# A nanobody against a Halobacteriovoraceae peptidase-domain protein

The surface this nanobody covers runs from the target's N-terminus along a helix and onto neighboring strands, mixing hydrophobic side chains with lysines and arginines. The target is a peptidase S24/S26A/S26B/S26C domain-containing protein from a Halobacteriovoraceae bacterium, possibly just one domain of it. Every structure and binding verdict here comes from computation, not experiment.

Target sequence: MKITKEEFNKIKSNFKKPRQVKILTGSMDPFIKAGDRVTIRPFNSEDLKEFDTIVFWQDDKLICHFLYKKEVRSDSLVYHTKGLNSKELDSPVNEEQILGVVTAPTLPSWKKFLMRFIF

Starting nanobody: QVQLQESGGGLVQAGGSLRLSCAVSGSSVSFFDVDWYRQAPGKQRELVASLSVLGSTKYADSVKGRFTITRDNAKNTVYLQMNSLKPEDTAVYYCHADDVFNPDPDSPYNYWGQGTQVTVSS

Residues are numbered sequentially along each chain, not by an antibody scheme. Substitutions are always in the binder, and each mutant is built on and compared with the running best.

## The strand face and the CDR3 edge

Q: Does Ser50Glu/Lys58Met/Pro105Gln make this a better or a worse binder?

A: A better one, by prediction, and it becomes the running best. In CDR2, Glu50 keeps serine's contact with target Leu24 and adds a salt bridge to target Lys22. Met58 lies against Leu24 as lysine did, without bringing positive charge to a basic surface. In CDR3, position 105 moves its backbone hydrogen bond from target Lys17 to Arg19, and binder Asp106 gains a salt bridge to Lys17. Better charge matching is plausible, but the substitutions share the credit.

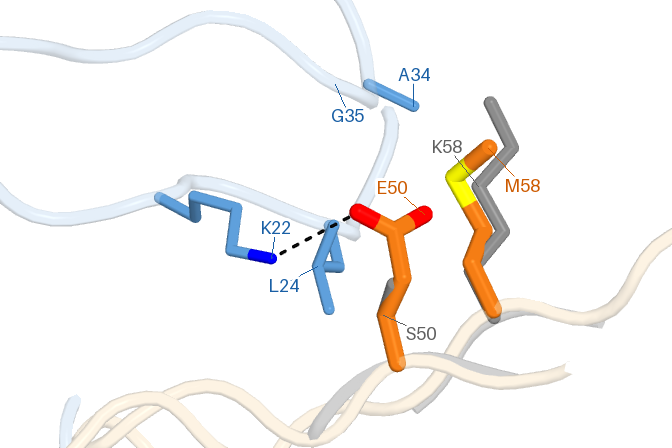
Lys58Met and Ser50Glu near target Lys22, Leu24, Ala34 and Gly35, with old side chains gray, new ones orange and target residues blue. Only one of the repeated predictions is pictured each time, with dashes for its possible hydrogen bonds; the description keeps to bonds found in a majority of the models.

Q: Does Ser52Phe/Ser56Glu/Asp106Asn improve or worsen binding?

A: It greatly worsens predicted binding, and the model cannot place the mutant reliably. Binder Ser52 had hydrogen-bonded to the backbone of target Lys22, Ser56 had rested against target Leu24, and Asp106 had paired with target Lys17. Crowding by phenylalanine and the lost charge are both suspects.

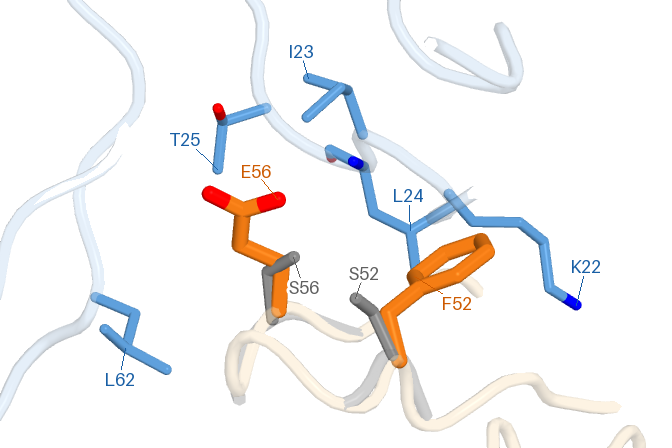
Ser56Glu and Ser52Phe, laid onto the earlier design's pose, near target Lys22, Leu24 and Thr25.

Q: What is the verdict on Leu54Ile: tighter, looser or the same?

A: Much looser, the model says. Either side chain at this CDR2 position touches target Leu62, so the contacts do not explain the drop. Isoleucine branches closer to the backbone, which may suit the loop poorly.

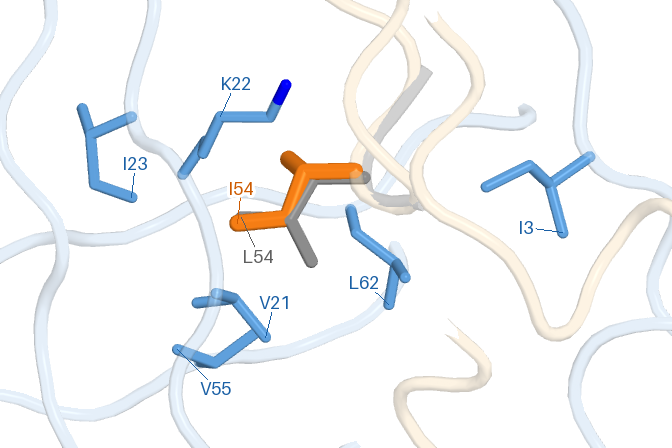
Leu54Ile among target Val21, Ile23, Val55 and Leu62.

Q: Does Ser56Gly leave affinity intact?

A: No, predicted affinity drops. Binder Ser56 sits against target Leu24, whereas glycine only grazes Leu24 and Thr25. Binder Phe101 also trades target Arg19 for Leu99. These small shifts offer no firm explanation.

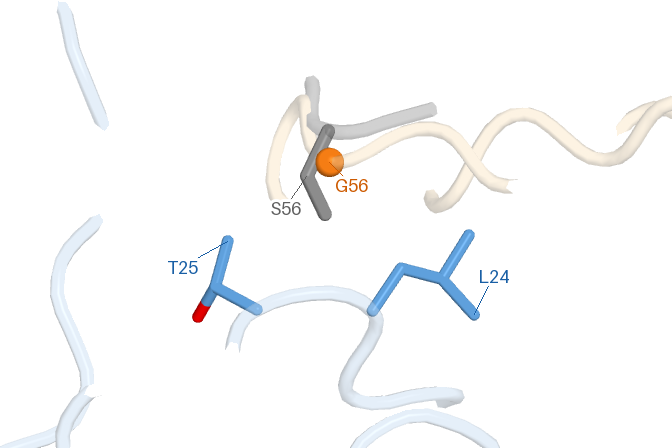
Ser56Gly beside target Leu24 and Thr25.

## CDR1, CDR3 and the target helix

Q: How does Ser30Trp/Asp33Tyr/Asp35Glu change affinity?

A: It probably lowers it sharply, as no dependable pose emerges. In CDR1, Ser30 had skimmed target Glu7 and Ile11, while Asp33 and Asp35 had formed salt bridges with target Arg37 and Lys22, respectively. The mutant removes one acid, lengthens the other and adds bulky aromatics, so the blame cannot be assigned.

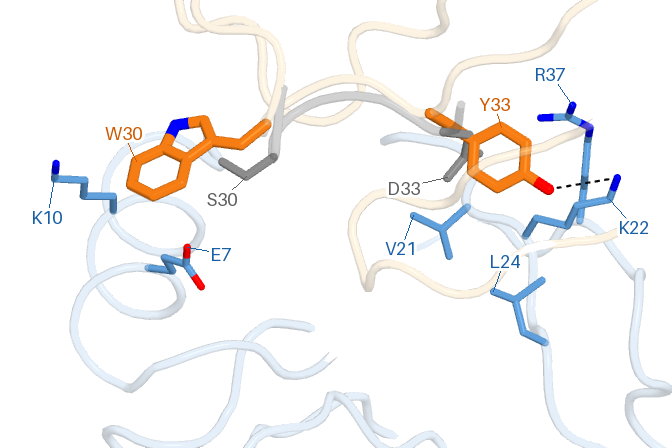
Asp33Tyr and Ser30Trp with target Glu7, Lys10, Lys22 and Arg37.

Q: Does Phe31Ser give a better or a worse binder?

A: A worse one, as modelled. The binder's ring covers Lys10, Ile11 and Asn14 on the target helix, while serine makes no lasting contact. Binder Asp98 also loses its salt bridge to target Arg37. Leaving Ile11 short of hydrophobic cover is a likely cost.

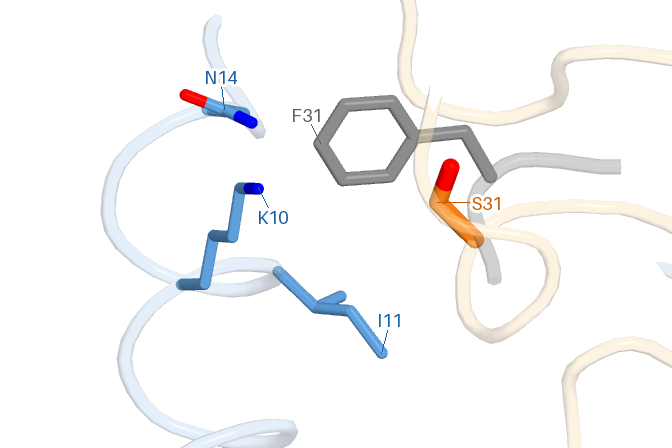
Phe31Ser beside target Lys10, Ile11 and Asn14.

Q: Does Gln105Pro improve or worsen binding?

A: It worsens predicted binding. Restoring proline removes the backbone hydrogen bond to target Arg19, and binder Asp106 loses its salt bridge to target Lys17. Proline has no backbone NH and restricts the chain, which may hold CDR3 in a less useful shape. This suggests that Pro105Gln contributed to the earlier gain.

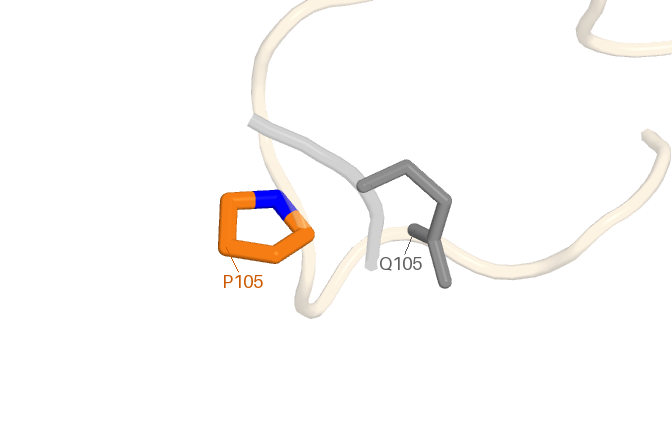
Gln105Pro, with no target residue close enough to be drawn.

Q: Is Thr57Ser/Phe101Leu/Pro103Asn tighter, looser or the same?

A: Looser, by prediction. Binder position 57 hardly reaches target Leu24 either way. Leu101 keeps target Ile11 and Phe15 but loses the ring's contacts with Arg19 and Ile40. Asn103 replaces proline's packing against target Asn14 with hydrogen bonds to Asn14 and Lys17, while binder Gln105 and Asp106 lose their links to Arg19 and Lys17. The new bonds may not repay the lost packing, though no substitution is isolated.

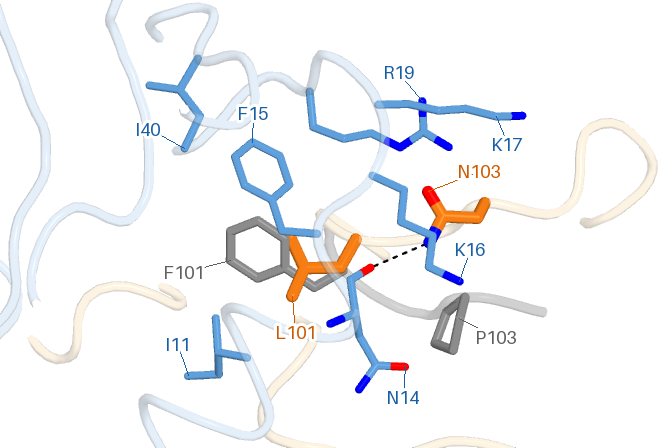
Phe101Leu and Pro103Asn with target Ile11, Asn14, Phe15, Lys17, Arg19 and Ile40.

Q: Does Ser30Tyr leave affinity intact?

A: No, predicted affinity actually increases, and this becomes the running best. Where serine only brushed the helix, tyrosine lies across target Ile3, Glu7 and Ile11, probably burying more hydrophobic surface. Binder Asp33 exchanges its Arg37 salt bridge for a hydrogen bond to the target's Lys22 backbone, Leu54 regains target Val21, and framework Arg71 bonds to the backbone of target Lys2.

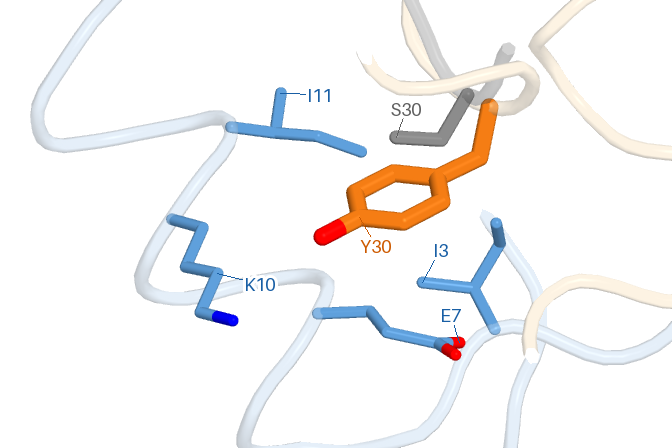
Ser30Tyr with target Ile3, Glu7, Lys10 and Ile11.

## The hydrophobic surface under CDR2 and CDR1

Q: How does Leu54Ile change affinity with Tyr30 present?

A: It probably lowers it steeply. Binder Leu54 now touches target Val21 as well as Leu62, and the isoleucine mutant finds no convincing placement. Losing in both backgrounds suggests that shape matters here, beyond hydrophobicity.

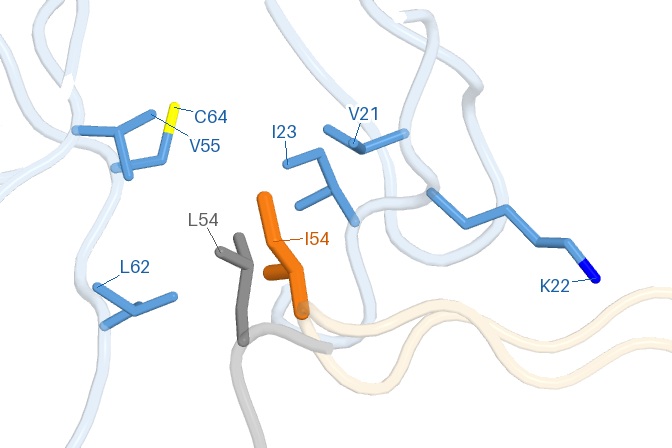
Leu54Ile near target Val21, Val55, Leu62 and Cys64.

Q: Does Tyr30Ser/Phe31Leu/Gln105Pro make a better or a worse binder?

A: A far worse one, by prediction. Ser30 gives up tyrosine's packing and only skims target Lys10 and Ile11. Leu31 keeps target Ile11 and Asn14, and position 105 has little contact before or after. The binder's Asp33 and Arg71 lose their hydrogen bonds to the target backbone. Both reversions undo changes favored earlier, so leucine need not be responsible.

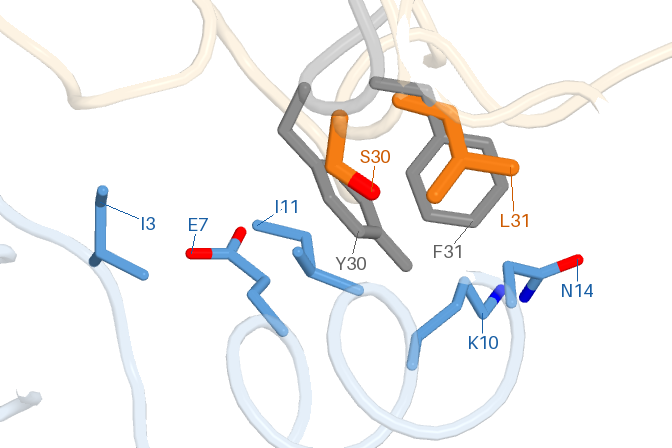
Phe31Leu and Tyr30Ser with target Ile3, Glu7, Ile11 and Asn14.

## Backbone bonds and salt bridges

Q: Does Ser52Arg/Gly55Gln/Asp98Ala improve or worsen binding?

A: It severely worsens predicted binding, leaving no trustworthy pose. Binder Ser52 had bonded to the backbone of target Lys22, Gly55 had paired backbone to backbone with target Met1, and Asp98 had bridged to target Arg37. Adding arginine and removing an acid plausibly suits this basic face badly, and the larger side chains may not fit.

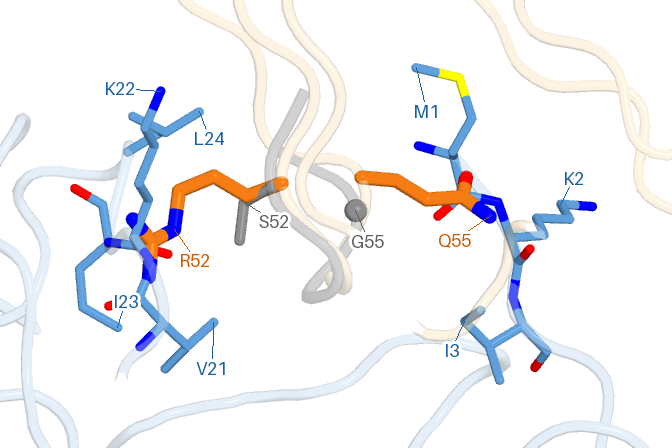
Ser52Arg and Gly55Gln, laid onto the earlier design's pose, near target Met1, Lys22 and Leu24.

Q: Is Asp35Asn/Gly55Leu/Thr57Asn tighter, looser or the same?

A: Much looser, as computed, again without a credible pose. Asparagine cannot keep binder Asp35's salt bridge to target Lys22, and leucine may distort the turn where Gly55 meets target Met1. Thr57 had only fleeting contact with target Met1 and Leu24. The individual costs remain unknown.

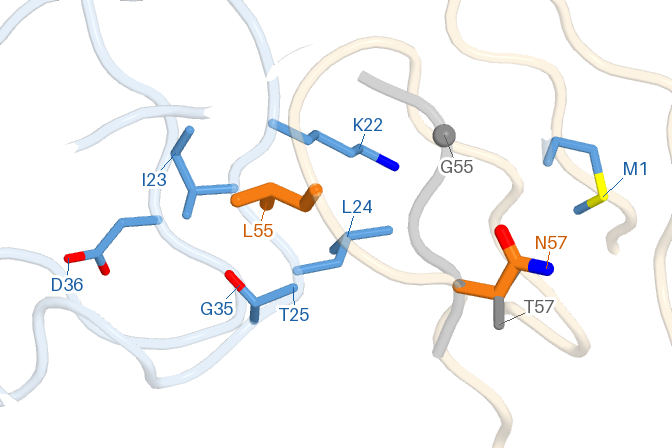
Gly55Leu and Thr57Asn, laid onto the earlier design's pose, near target Met1, Leu24 and Thr25.

## The rim of the interface

Q: Does Phe31Val leave affinity intact?

A: Yes, predicted affinity is about intact, and the running best keeps Phe31. The ring contacts target Ile11 and Asn14, while valine just reaches Ile11. Why is this tolerated when serine was not? Valine is still hydrophobic, and binder Tyr30 now covers Ile11 too; either could account for it.

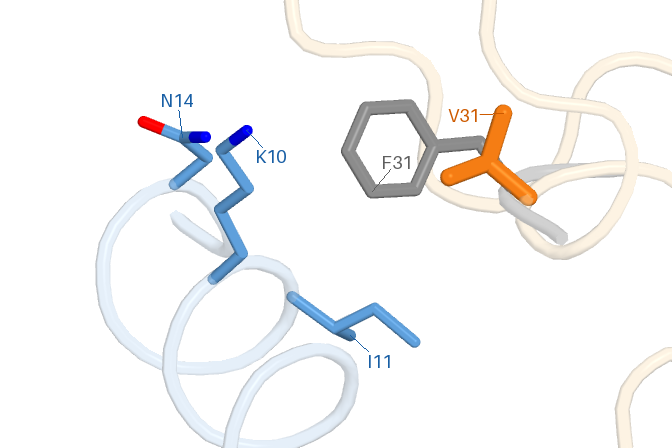
Phe31Val beside target Lys10, Ile11 and Asn14.

Q: How does Ser56Gly change affinity with Tyr30 present?

A: It probably raises it, and the mutant becomes the running best. Glycine again loosens the contact with target Leu24. This time binder Asp99 gains a salt bridge to target Arg19 and Phe101 reaches target Leu62, while the backbone hydrogen bonds of binder Gly55 and Val100 disappear, as does Val53's contact with target Val21. The same substitution lost before Tyr30 arrived. Perhaps a more flexible CDR2 helps only in this setting, but the local contacts do not explain the reversal.

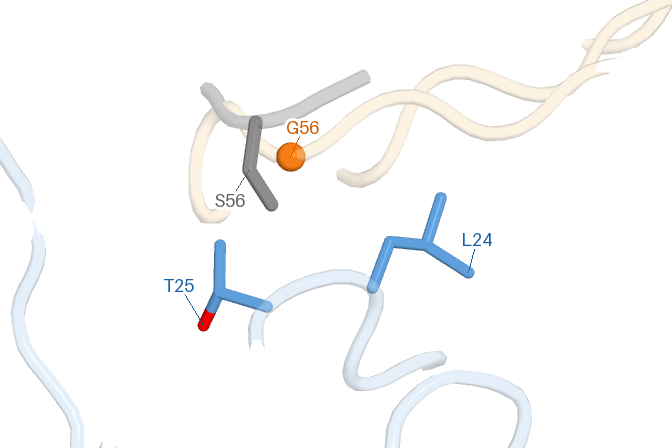
Ser56Gly next to target Leu24 and Thr25.

Q: Does Gln105Gly give a better or a worse binder?

A: Neither; predicted binding stays comparable, and Gln105 is kept. By now glutamine only brushes target Lys17 and Arg19, and glycine brushes Lys17. Binder Ser28 gains a hydrogen bond to target Lys10, and Tyr109 meets Arg19. Avoiding proline may matter more here than having glutamine's side chain.

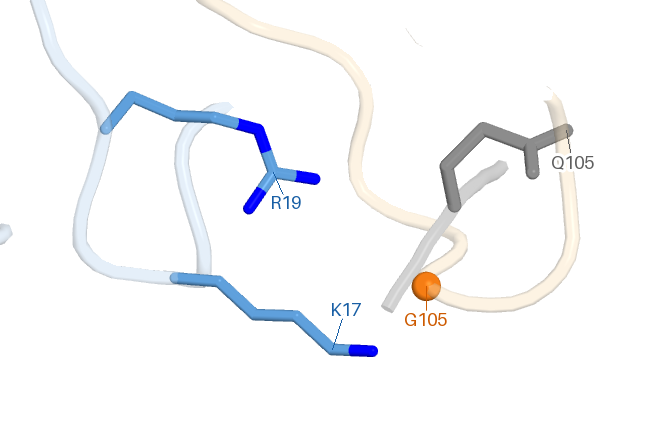
Gln105Gly near target Lys17 and Arg19.

## What this target wants

The overall best carries Ser30Tyr/Ser50Glu/Ser56Gly/Lys58Met/Pro105Gln. It is predicted to bind far better than the starting nanobody, with a confidently modelled interface.

Final nanobody: QVQLQESGGGLVQAGGSLRLSCAVSGSSVYFFDVDWYRQAPGKQRELVAELSVLGGTMYADSVKGRFTITRDNAKNTVYLQMNSLKPEDTAVYYCHADDVFNPDQDSPYNYWGQGTQVTVSS

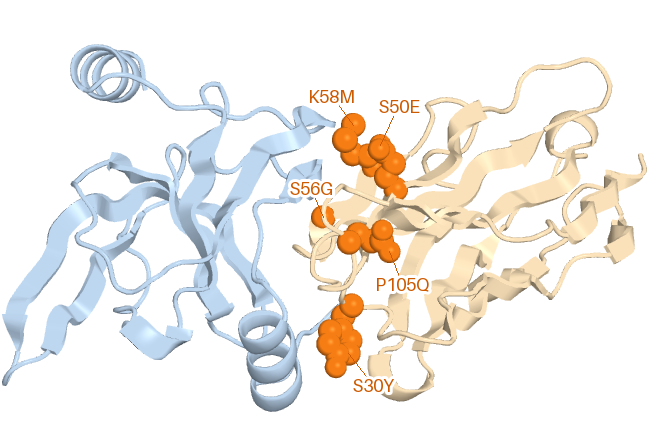
The whole final complex, with the target pale blue, the binder pale orange and side chains that differ from the start as orange spheres.

The predictions favor hydrophobic cover for the target helix: tyrosine at binder position 30, and phenylalanine or, alongside Tyr30, valine at 31. Binder Phe101 reaches a cluster of target Ile11, Phe15, Ile40, Leu62 and Leu99. Position 54 prefers leucine against target Val21 and Leu62, and Met58 covers target Leu24 and Ala34.

They also favor acids facing the target's positive charges: binder Asp33, Asp35 and Glu50 around Lys22, Asp98 at Arg37 and Asp99 at Arg19. Small residues at binder positions 52 and 55 appear worth keeping. Most of this, like the case for Phe101 and Met58, rests on contacts and combined substitutions.

The models disfavor isoleucine at 54, proline at 105 and, at least without Tyr30, serine at 31, along with combinations that remove acids while adding bulk. Glycine at 56 is favored only with Tyr30 present, so a verdict on one background may not carry over to another.